Changing a nanobody's interface with an Actinospica anti-sigma factor antagonist

The nanobody covers a mostly helical surface of an anti-sigma factor antagonist from Actinospica, where exposed hydrophobic side chains lie among serines and charged residues. All structures and outcomes here come from a structural model, so they are plausible predictions that no experiment has checked.

Target sequence: MTPLEVQVDRDRPQAAVVTVRGEIDLTSAPRLREALIPAVEQGTTVLELSGVDFCDSSGLRVLVEAGHTARDGATSLRLAAVSPAVMQVLELVSAVEFFAMFPDVETALKD

Starting nanobody: DVQLVESGGGLVQPGGSLRLSCAASESIADDFLDAWYRQGPGEQRELVAVIFDDGLTLYADSVKGRFTISRDNAKNMVYLLMSNLRPEDTAVYYCNRDFEEPWGQGTQVTVSS

Predicted complex (target, then binder):
Amino acid sequence: MTPLEVQVDRDRPQAAVVTVRGEIDLTSAPRLREALIPAVEQGTTVLELSGVDFCDSSGLRVLVEAGHTARDGATSLRLAAVSPAVMQVLELVSAVEFFAMFPDVETALKD
Amino acid sequence: DVQLVESGGGLVQPGGSLRLSCAASESIADDFLDAWYRQGPGEQRELVAVIFDDGLTLYADSVKGRFTISRDNAKNMVYLLMSNLRPEDTAVYYCNRDFEEPWGQGTQVTVSS
Repeated sequence: MTPLEVQVDRDRPQAAVVTVRGEIDLTSAPRLREALIPAVEQGTTVLELSGVDFCDSSGLRVLVEAGHTARDGATSLRLAAVSPAVMQVLELVSAVEFFAMFPDVETALKD
Repeated sequence: DVQLVESGGGLVQPGGSLRLSCAASESIADDFLDAWYRQGPGEQRELVAVIFDDGLTLYADSVKGRFTISRDNAKNMVYLLMSNLRPEDTAVYYCNRDFEEPWGQGTQVTVSS
């Protein structure tokens, strides 16, 4: 069993970088939400998802909420290195175009 | 074992309105989300609207401002209110629970003069 690990890096003033590893499901999604929503409320946020091995509708809900929160607050949510597990959920529900996606954190931070 | 039955489709003129209904054979109160999709001729199925258990909604840009998803837990119903319909809204509309199988038969919406 791999617990969800969420790390927030605010070393750069222009954006927070949120890195997620493990499985996003009903049990773990609140941990992601507690880190991600405050970051998006404060400013531009890059969400690094390369380490996500599983994502279900609970994970999708957090992503949608974060994207909506960013738009309401005139900040930005940027997804970096979206793993196959997350991409599969986004593709299944035809939601890929709702998110700004980048191949890595470096690219997401440049714009 | 859960059955989904879409209804309310039909032929309508541009600018018209329809309300689609999705009846579930068991309670929807525990669904994390319910969604409407559509599939036009020769096209892939696309997401139209989502409603989550806390009321958060998501709409495709092509329907935002014109369509409203809602749910009625007491009646086990999910609705899609469609207004100001356009010919490009012509499709078979499907409802879905939690992004899981099975899909229903769908209900045809045709917008034509």

Numbering runs sequentially along each chain, without an antibody scheme. At the start, the binder's CDR2 lies against target Arg61, Val64, Glu65, His68 and Phe98. CDR1 reaches target Leu26, CDR3 meets Leu60 and Val93, and the framework rests on Val93 and Phe98. Each mutant is made from the running best, initially this design, and compared with it.

The first mutant carries L58N in CDR2, and computed binding goes down. Binder Leu58 sits against target Val64 and Phe98, whereas the mutant cannot be placed reliably. A polar amide is probably a poorer partner for these hydrophobic residues in this setting.

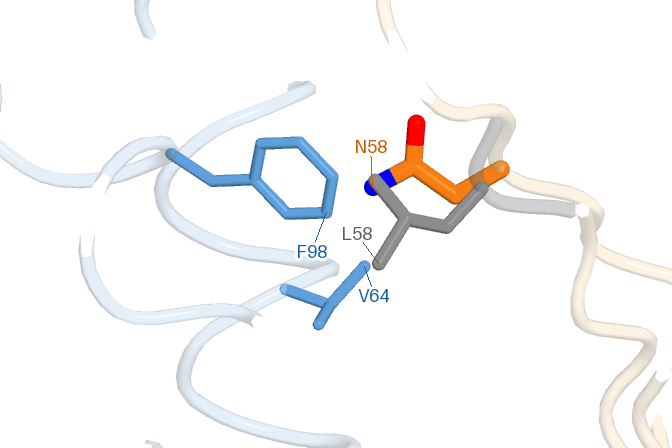
L58N laid onto the earlier pose, with the old side chain gray, the new one orange, and target Val64 and Phe98 blue. Here and below, any dashes link polar atoms that lie close in one sampled model; the text counts only contacts that most of the models share.

F52E, also in CDR2, is expected to hurt. The binder's Phe52 ring lies against target Arg61 and Val64, and with glutamate no dependable pose emerges. An acid could in principle pair with the arginine, but the ring's broad nonpolar face seems to be worth more.

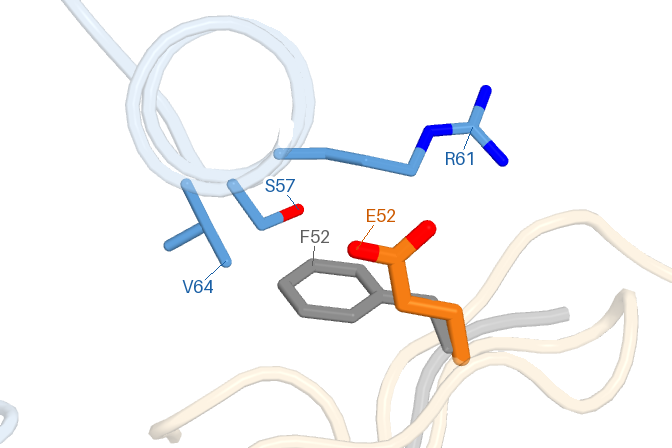
F52E overlaid on the earlier pose, with target Ser57, Arg61 and Val64.

With F32M in CDR1, computed binding goes up. Binder Phe32 touches target Leu26, while methionine finds no lasting partner. Elsewhere, binder Phe52 gains contact with target Leu60, binder Leu56 with Arg61, and binder Phe99 with Leu92. Removing the rigid ring may let the other loops settle closer. This mutant becomes the running best.

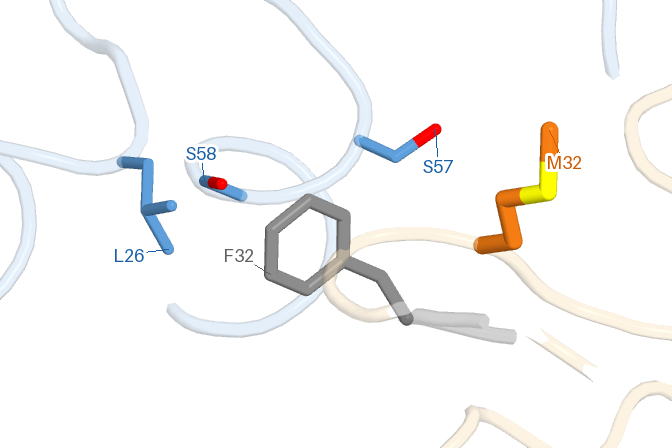
F32M with target Leu26, Ser57 and Ser58.

L58N is tried again, now alongside Met32, and is predicted to bind far worse. Once more the binder gives up a leucine that covers target Val64 and Phe98, and its placement becomes uncertain. Met32 evidently does not make up for the exchange.

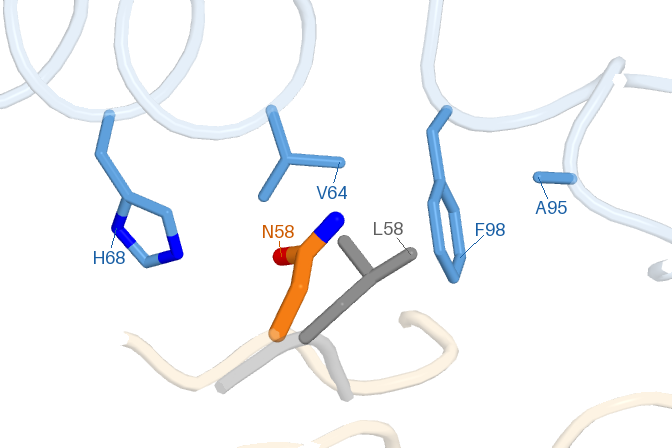
L58N with target Val64, His68, Ala95 and Phe98.

The CDR1 change L33I is computed to be unfavorable. Binder Leu33 only grazes target Ser57 and Leu60. Isoleucine keeps just the light touch on Ser57, and binder Phe99 loses target Leu92. Branching nearer the backbone may shift how the neighboring loops sit.

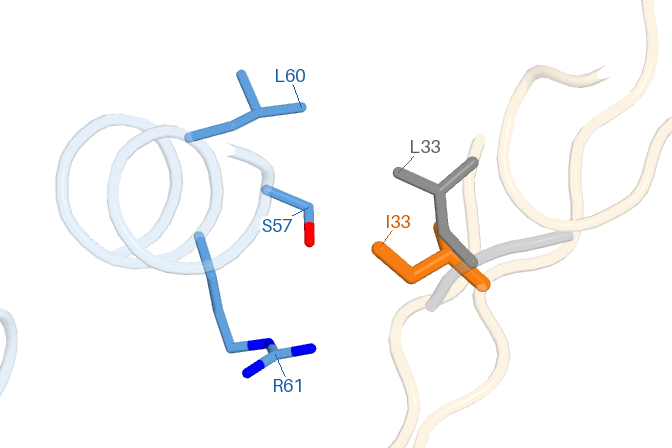
L33I beside target Ser57, Leu60 and Arg61.

At the same position, L33T lowers computed binding. The smaller, polar threonine keeps neither of leucine's faint contacts, while binder Leu56 loses target Arg61 and binder Phe99 loses Leu92. As with isoleucine, the cost seems to arise largely elsewhere in the interface.

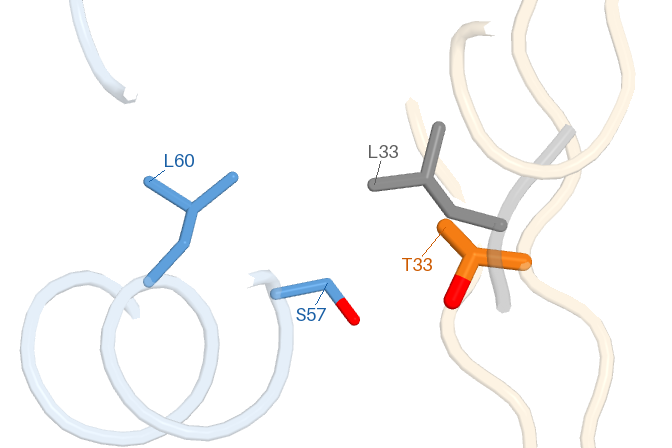
L33T beside target Ser57 and Leu60.

F52W leaves computed binding about the same. Tryptophan keeps the phenylalanine's contacts with target Leu60, Arg61 and Val64 and adds a hydrogen bond to the backbone of target Ser57, a residue that binder Phe99 now also meets. A larger aromatic fits, but extra contacts need not bring a net gain. The running best keeps Phe52.

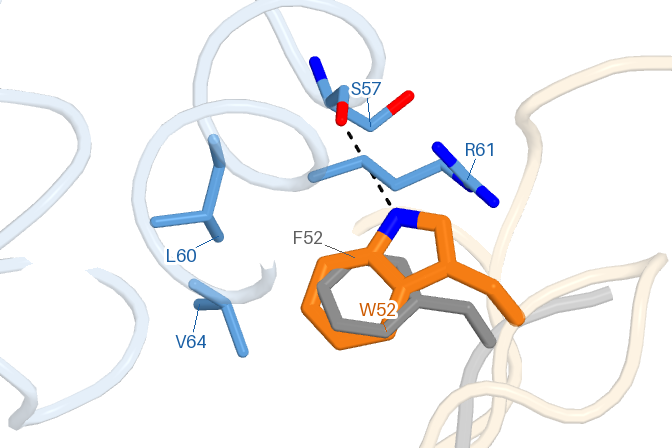
F52W with target Ser57, Leu60, Arg61 and Val64.

A mutant combining D31E, L58F and D98F, one in each CDR, is predicted to bind worse. Binder Asp31 hydrogen-bonds to target Ser58, which the longer glutamate fails to do. The ring at binder position 58 adds target Ala95 to leucine's contacts. The ring at binder position 98, where aspartate only brushes target Ser57, lies against Ser57, Val89, Leu92 and Val93, while binder Phe99 loses Val93. The losses may outweigh the added hydrophobic contact, though no single change can be blamed.

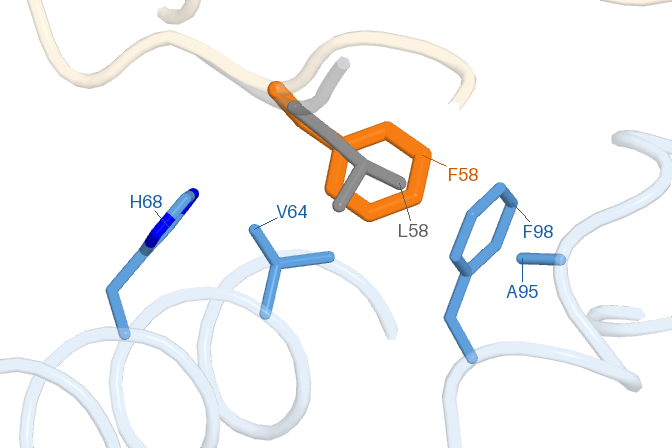
L58F with target Val64, His68, Ala95 and Phe98.

Together, D31V, L56T and L58N send computed binding sharply down. They replace the binder's hydrogen-bonding partner for target Ser58 and the CDR2 leucines that cover target Arg61, Val64, Glu65 and Phe98. No trustworthy pose remains, so the share of each change is unknown.

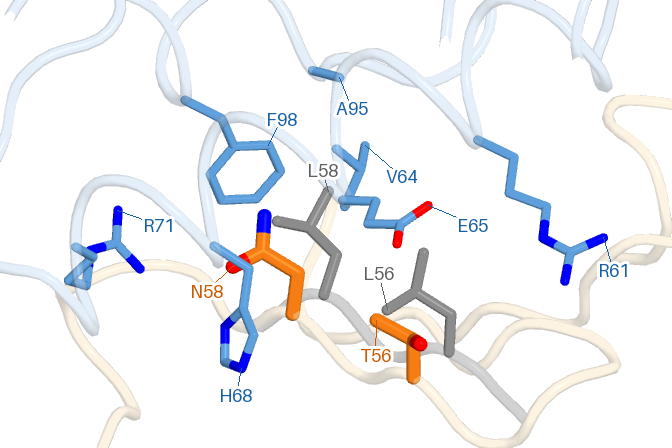
L58N and L56T with target Arg61, Val64, Glu65, His68 and Phe98.

The next mutant carries D34M, L58N and F99G, and it is predicted to bind better. Binder Asn58 keeps leucine's contacts with target Val64 and Phe98 and also hydrogen-bonds to target His68 and Arg71. In CDR1, Met34 has no consistent target contact, like the aspartate before it. In CDR3, Gly99 only skims target Leu92 and Val93, which the ring had covered. Binder Glu100 now meets Leu92, while binder Met32 gains target Ser57 and binder Leu47 gains Ala95.

Losing the bulky ring may let the binder sit so that the amide reaches polar partners, but Met34 could also matter. All three changes pass into the running best, including one that is computed to be unfavorable alone.

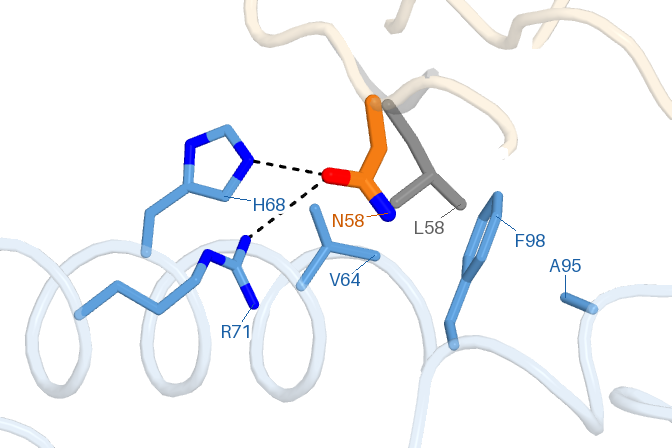
L58N with target Val64, His68, Arg71, Ala95 and Phe98.

Making M32L, N58R and D98E at once is expected to hurt greatly. In the running best, Met32 lies on target Ser57 and Ser58, Asn58 bonds to target His68 and Arg71, and Asp98 makes only faint contacts. The mutant has no reliable pose. A long, positive arginine near target Arg71 is a plausible cause, though the other changes may contribute.

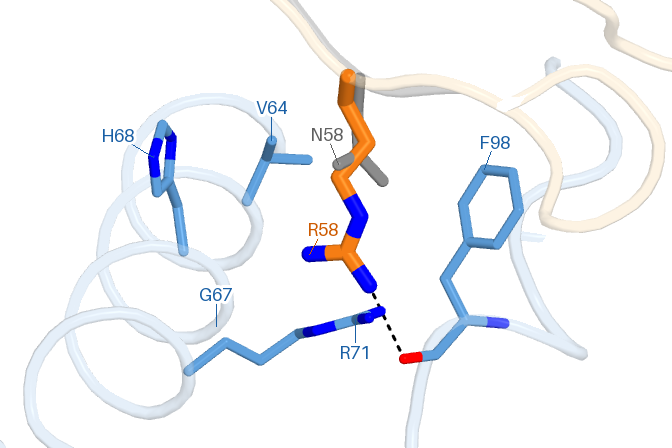
N58R with target Val64, Gly67, His68, Arg71 and Phe98.

V50L in CDR2 is computed to be favorable. Both valine and leucine touch target Phe98, so the gain involves no new partner. The longer leucine probably fills the space beside the ring more snugly. Leu50 joins the running best.

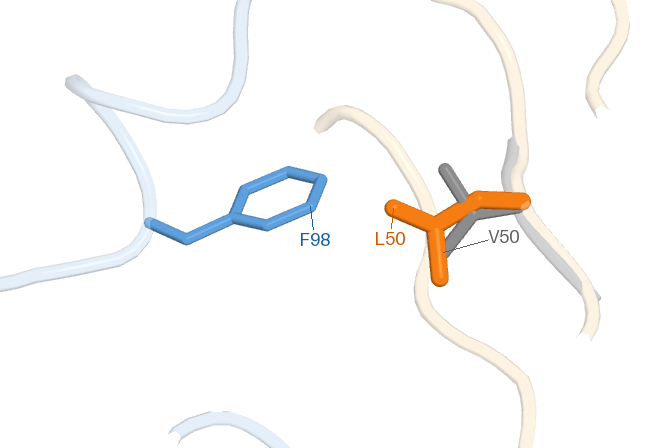
V50L beside target Phe98.

A29S in CDR1 makes no appreciable difference to computed binding. Neither alanine nor serine holds a contact with the target, so the added hydroxyl has no evident partner there. The binder keeps Ala29.

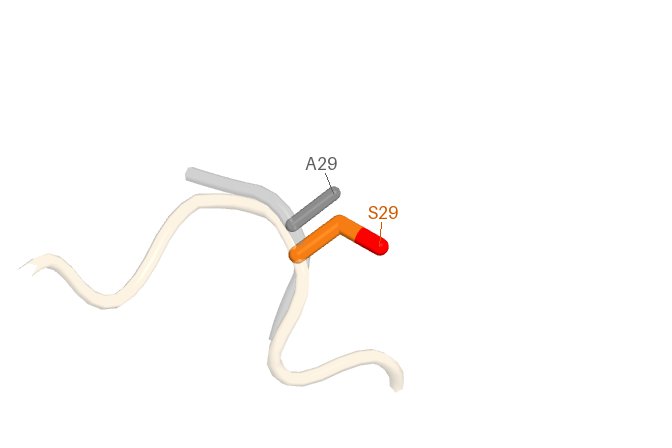
A29S, with no target residue near enough to be drawn.

L33I returns on the current running best, and computed binding stays about level. Binder Leu33 now rests on target Val93, while isoleucine rests on target Ser57 instead. The trade appears even in this background, although the same change was predicted to hurt earlier. Leu33 stays.

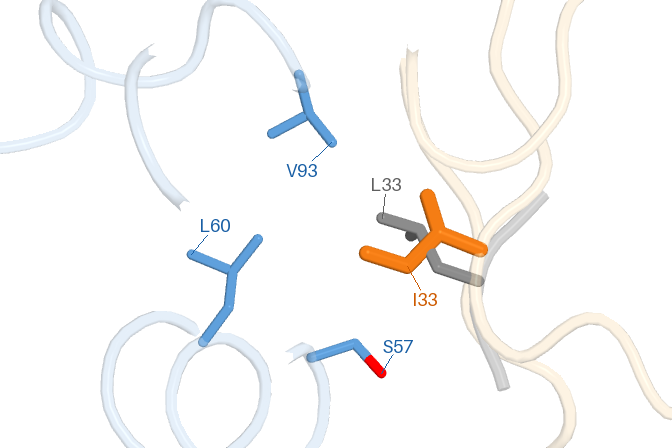
L33I with target Ser57, Leu60 and Val93.

With F52L, the nanobody is predicted to bind far worse. Binder Phe52 spans target Leu60, Arg61 and Val64, and the leucine mutant cannot be positioned with confidence. Taken with the glutamate and tryptophan results, this suggests that hydrophobicity alone is insufficient and that the site favors a flat aromatic ring.

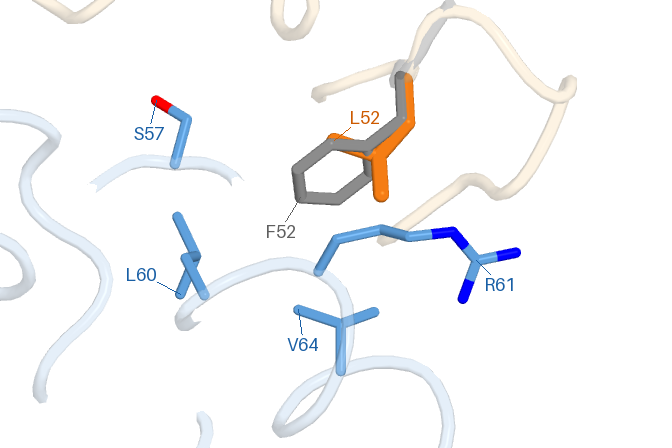
F52L overlaid on the earlier pose, with target Ser57, Leu60, Arg61 and Val64.

The CDR2 changes L50F, L56P and T57E are together computed to be strongly unfavorable. Beforehand, binder Leu50 meets target Phe98, binder Leu56 covers Arg61, Val64 and Glu65, and the backbone of binder Thr57 hydrogen-bonds to His68. Afterward the pose is uncertain. Proline might distort the loop, phenylalanine might crowd its site, or the new charge might be unwelcome, and this mutant cannot separate them.

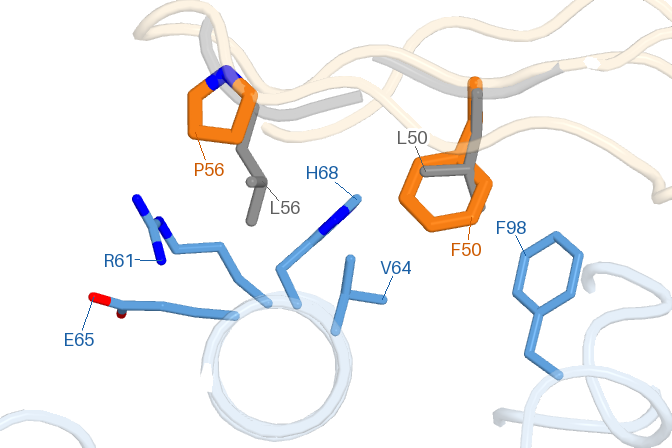
L56P and L50F laid onto the earlier pose, with target Arg61, Val64, Glu65, His68 and Phe98.

When L50F is combined with F52W and Y59N, computed binding falls steeply. Binder Leu50 and Phe52 sit on the target's hydrophobic patch and Tyr59 just brushes target Phe98, but the mutant finds no convincing placement. F52W alone was neutral in an earlier background, and L50F is shared with the previous mutant. That casts suspicion on a ring at position 50 without proving it responsible.

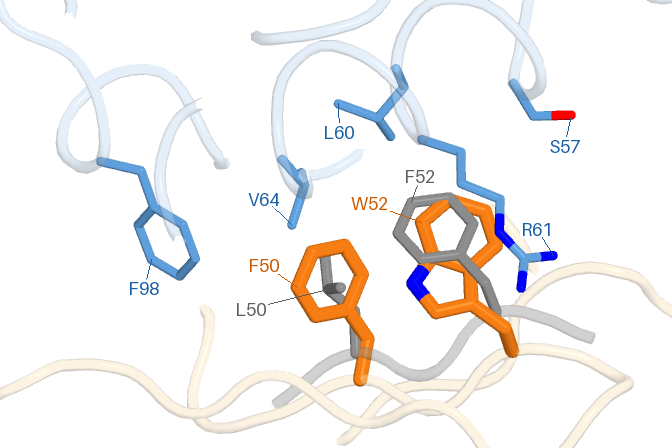
F52W and L50F with target Ser57, Leu60, Arg61, Val64 and Phe98.

D54S in CDR2 is expected to hurt badly. Binder Asp54 forms a salt bridge with target Arg61, which the neutral serine hardly reaches. Binder Asp53 takes up a salt bridge to that arginine and binder Met32 comes against it, yet these apparently do not compensate. The exact placement of the negative charge seems to matter, and Asp54 stays.

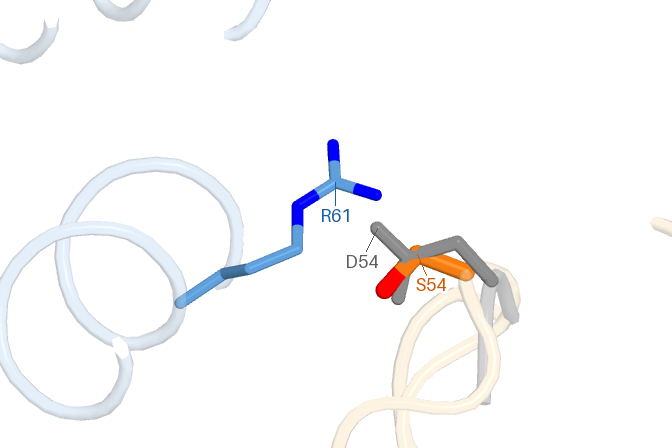
D54S beside target Arg61.

The best design overall carries F32M, D34M, V50L, L58N and F99G. It is predicted to bind far better than the starting nanobody, with a confidently modelled interface.

Final sequence: DVQLVESGGGLVQPGGSLRLSCAASESIADDMLMAWYRQGPGEQRELVALIFDDGLTNYADSVKGRFTISRDNAKNMVYLLMSNLRPEDTAVYYCNRDGEEPWGQGTQVTVSS

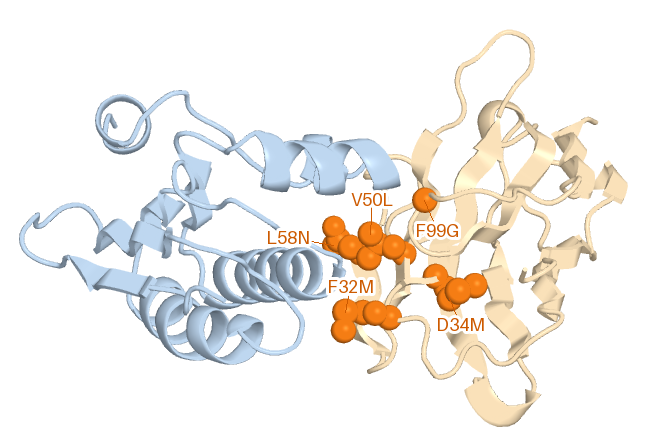
The final complex, with the target pale blue, the binder pale orange and the side chains that differ from the start as orange spheres.

Against this target, the predictions favor an interface centered on CDR2. They prefer an aromatic ring at binder position 52 over target Leu60, Arg61 and Val64, an aspartate at 54 to pair with Arg61, and a leucine at 50 against target Phe98. Binder Leu56 and framework Tyr37 and Leu47 extend the hydrophobic cover, though none is tested alone. Asparagine at binder position 58 can bond to target His68 and Arg71, but it is favored only in the company of Met34 and Gly99; without them, leucine fares better. In CDR1, flexible methionine is preferred to phenylalanine at position 32, and neither replacement tried improves on Leu33.

The predictions argue against removing the ring at binder position 52 or the charge at 54. More tentatively, because these changes appear only in combinations, they also discourage phenylalanine at 50, proline at 56 and large side chains at 58.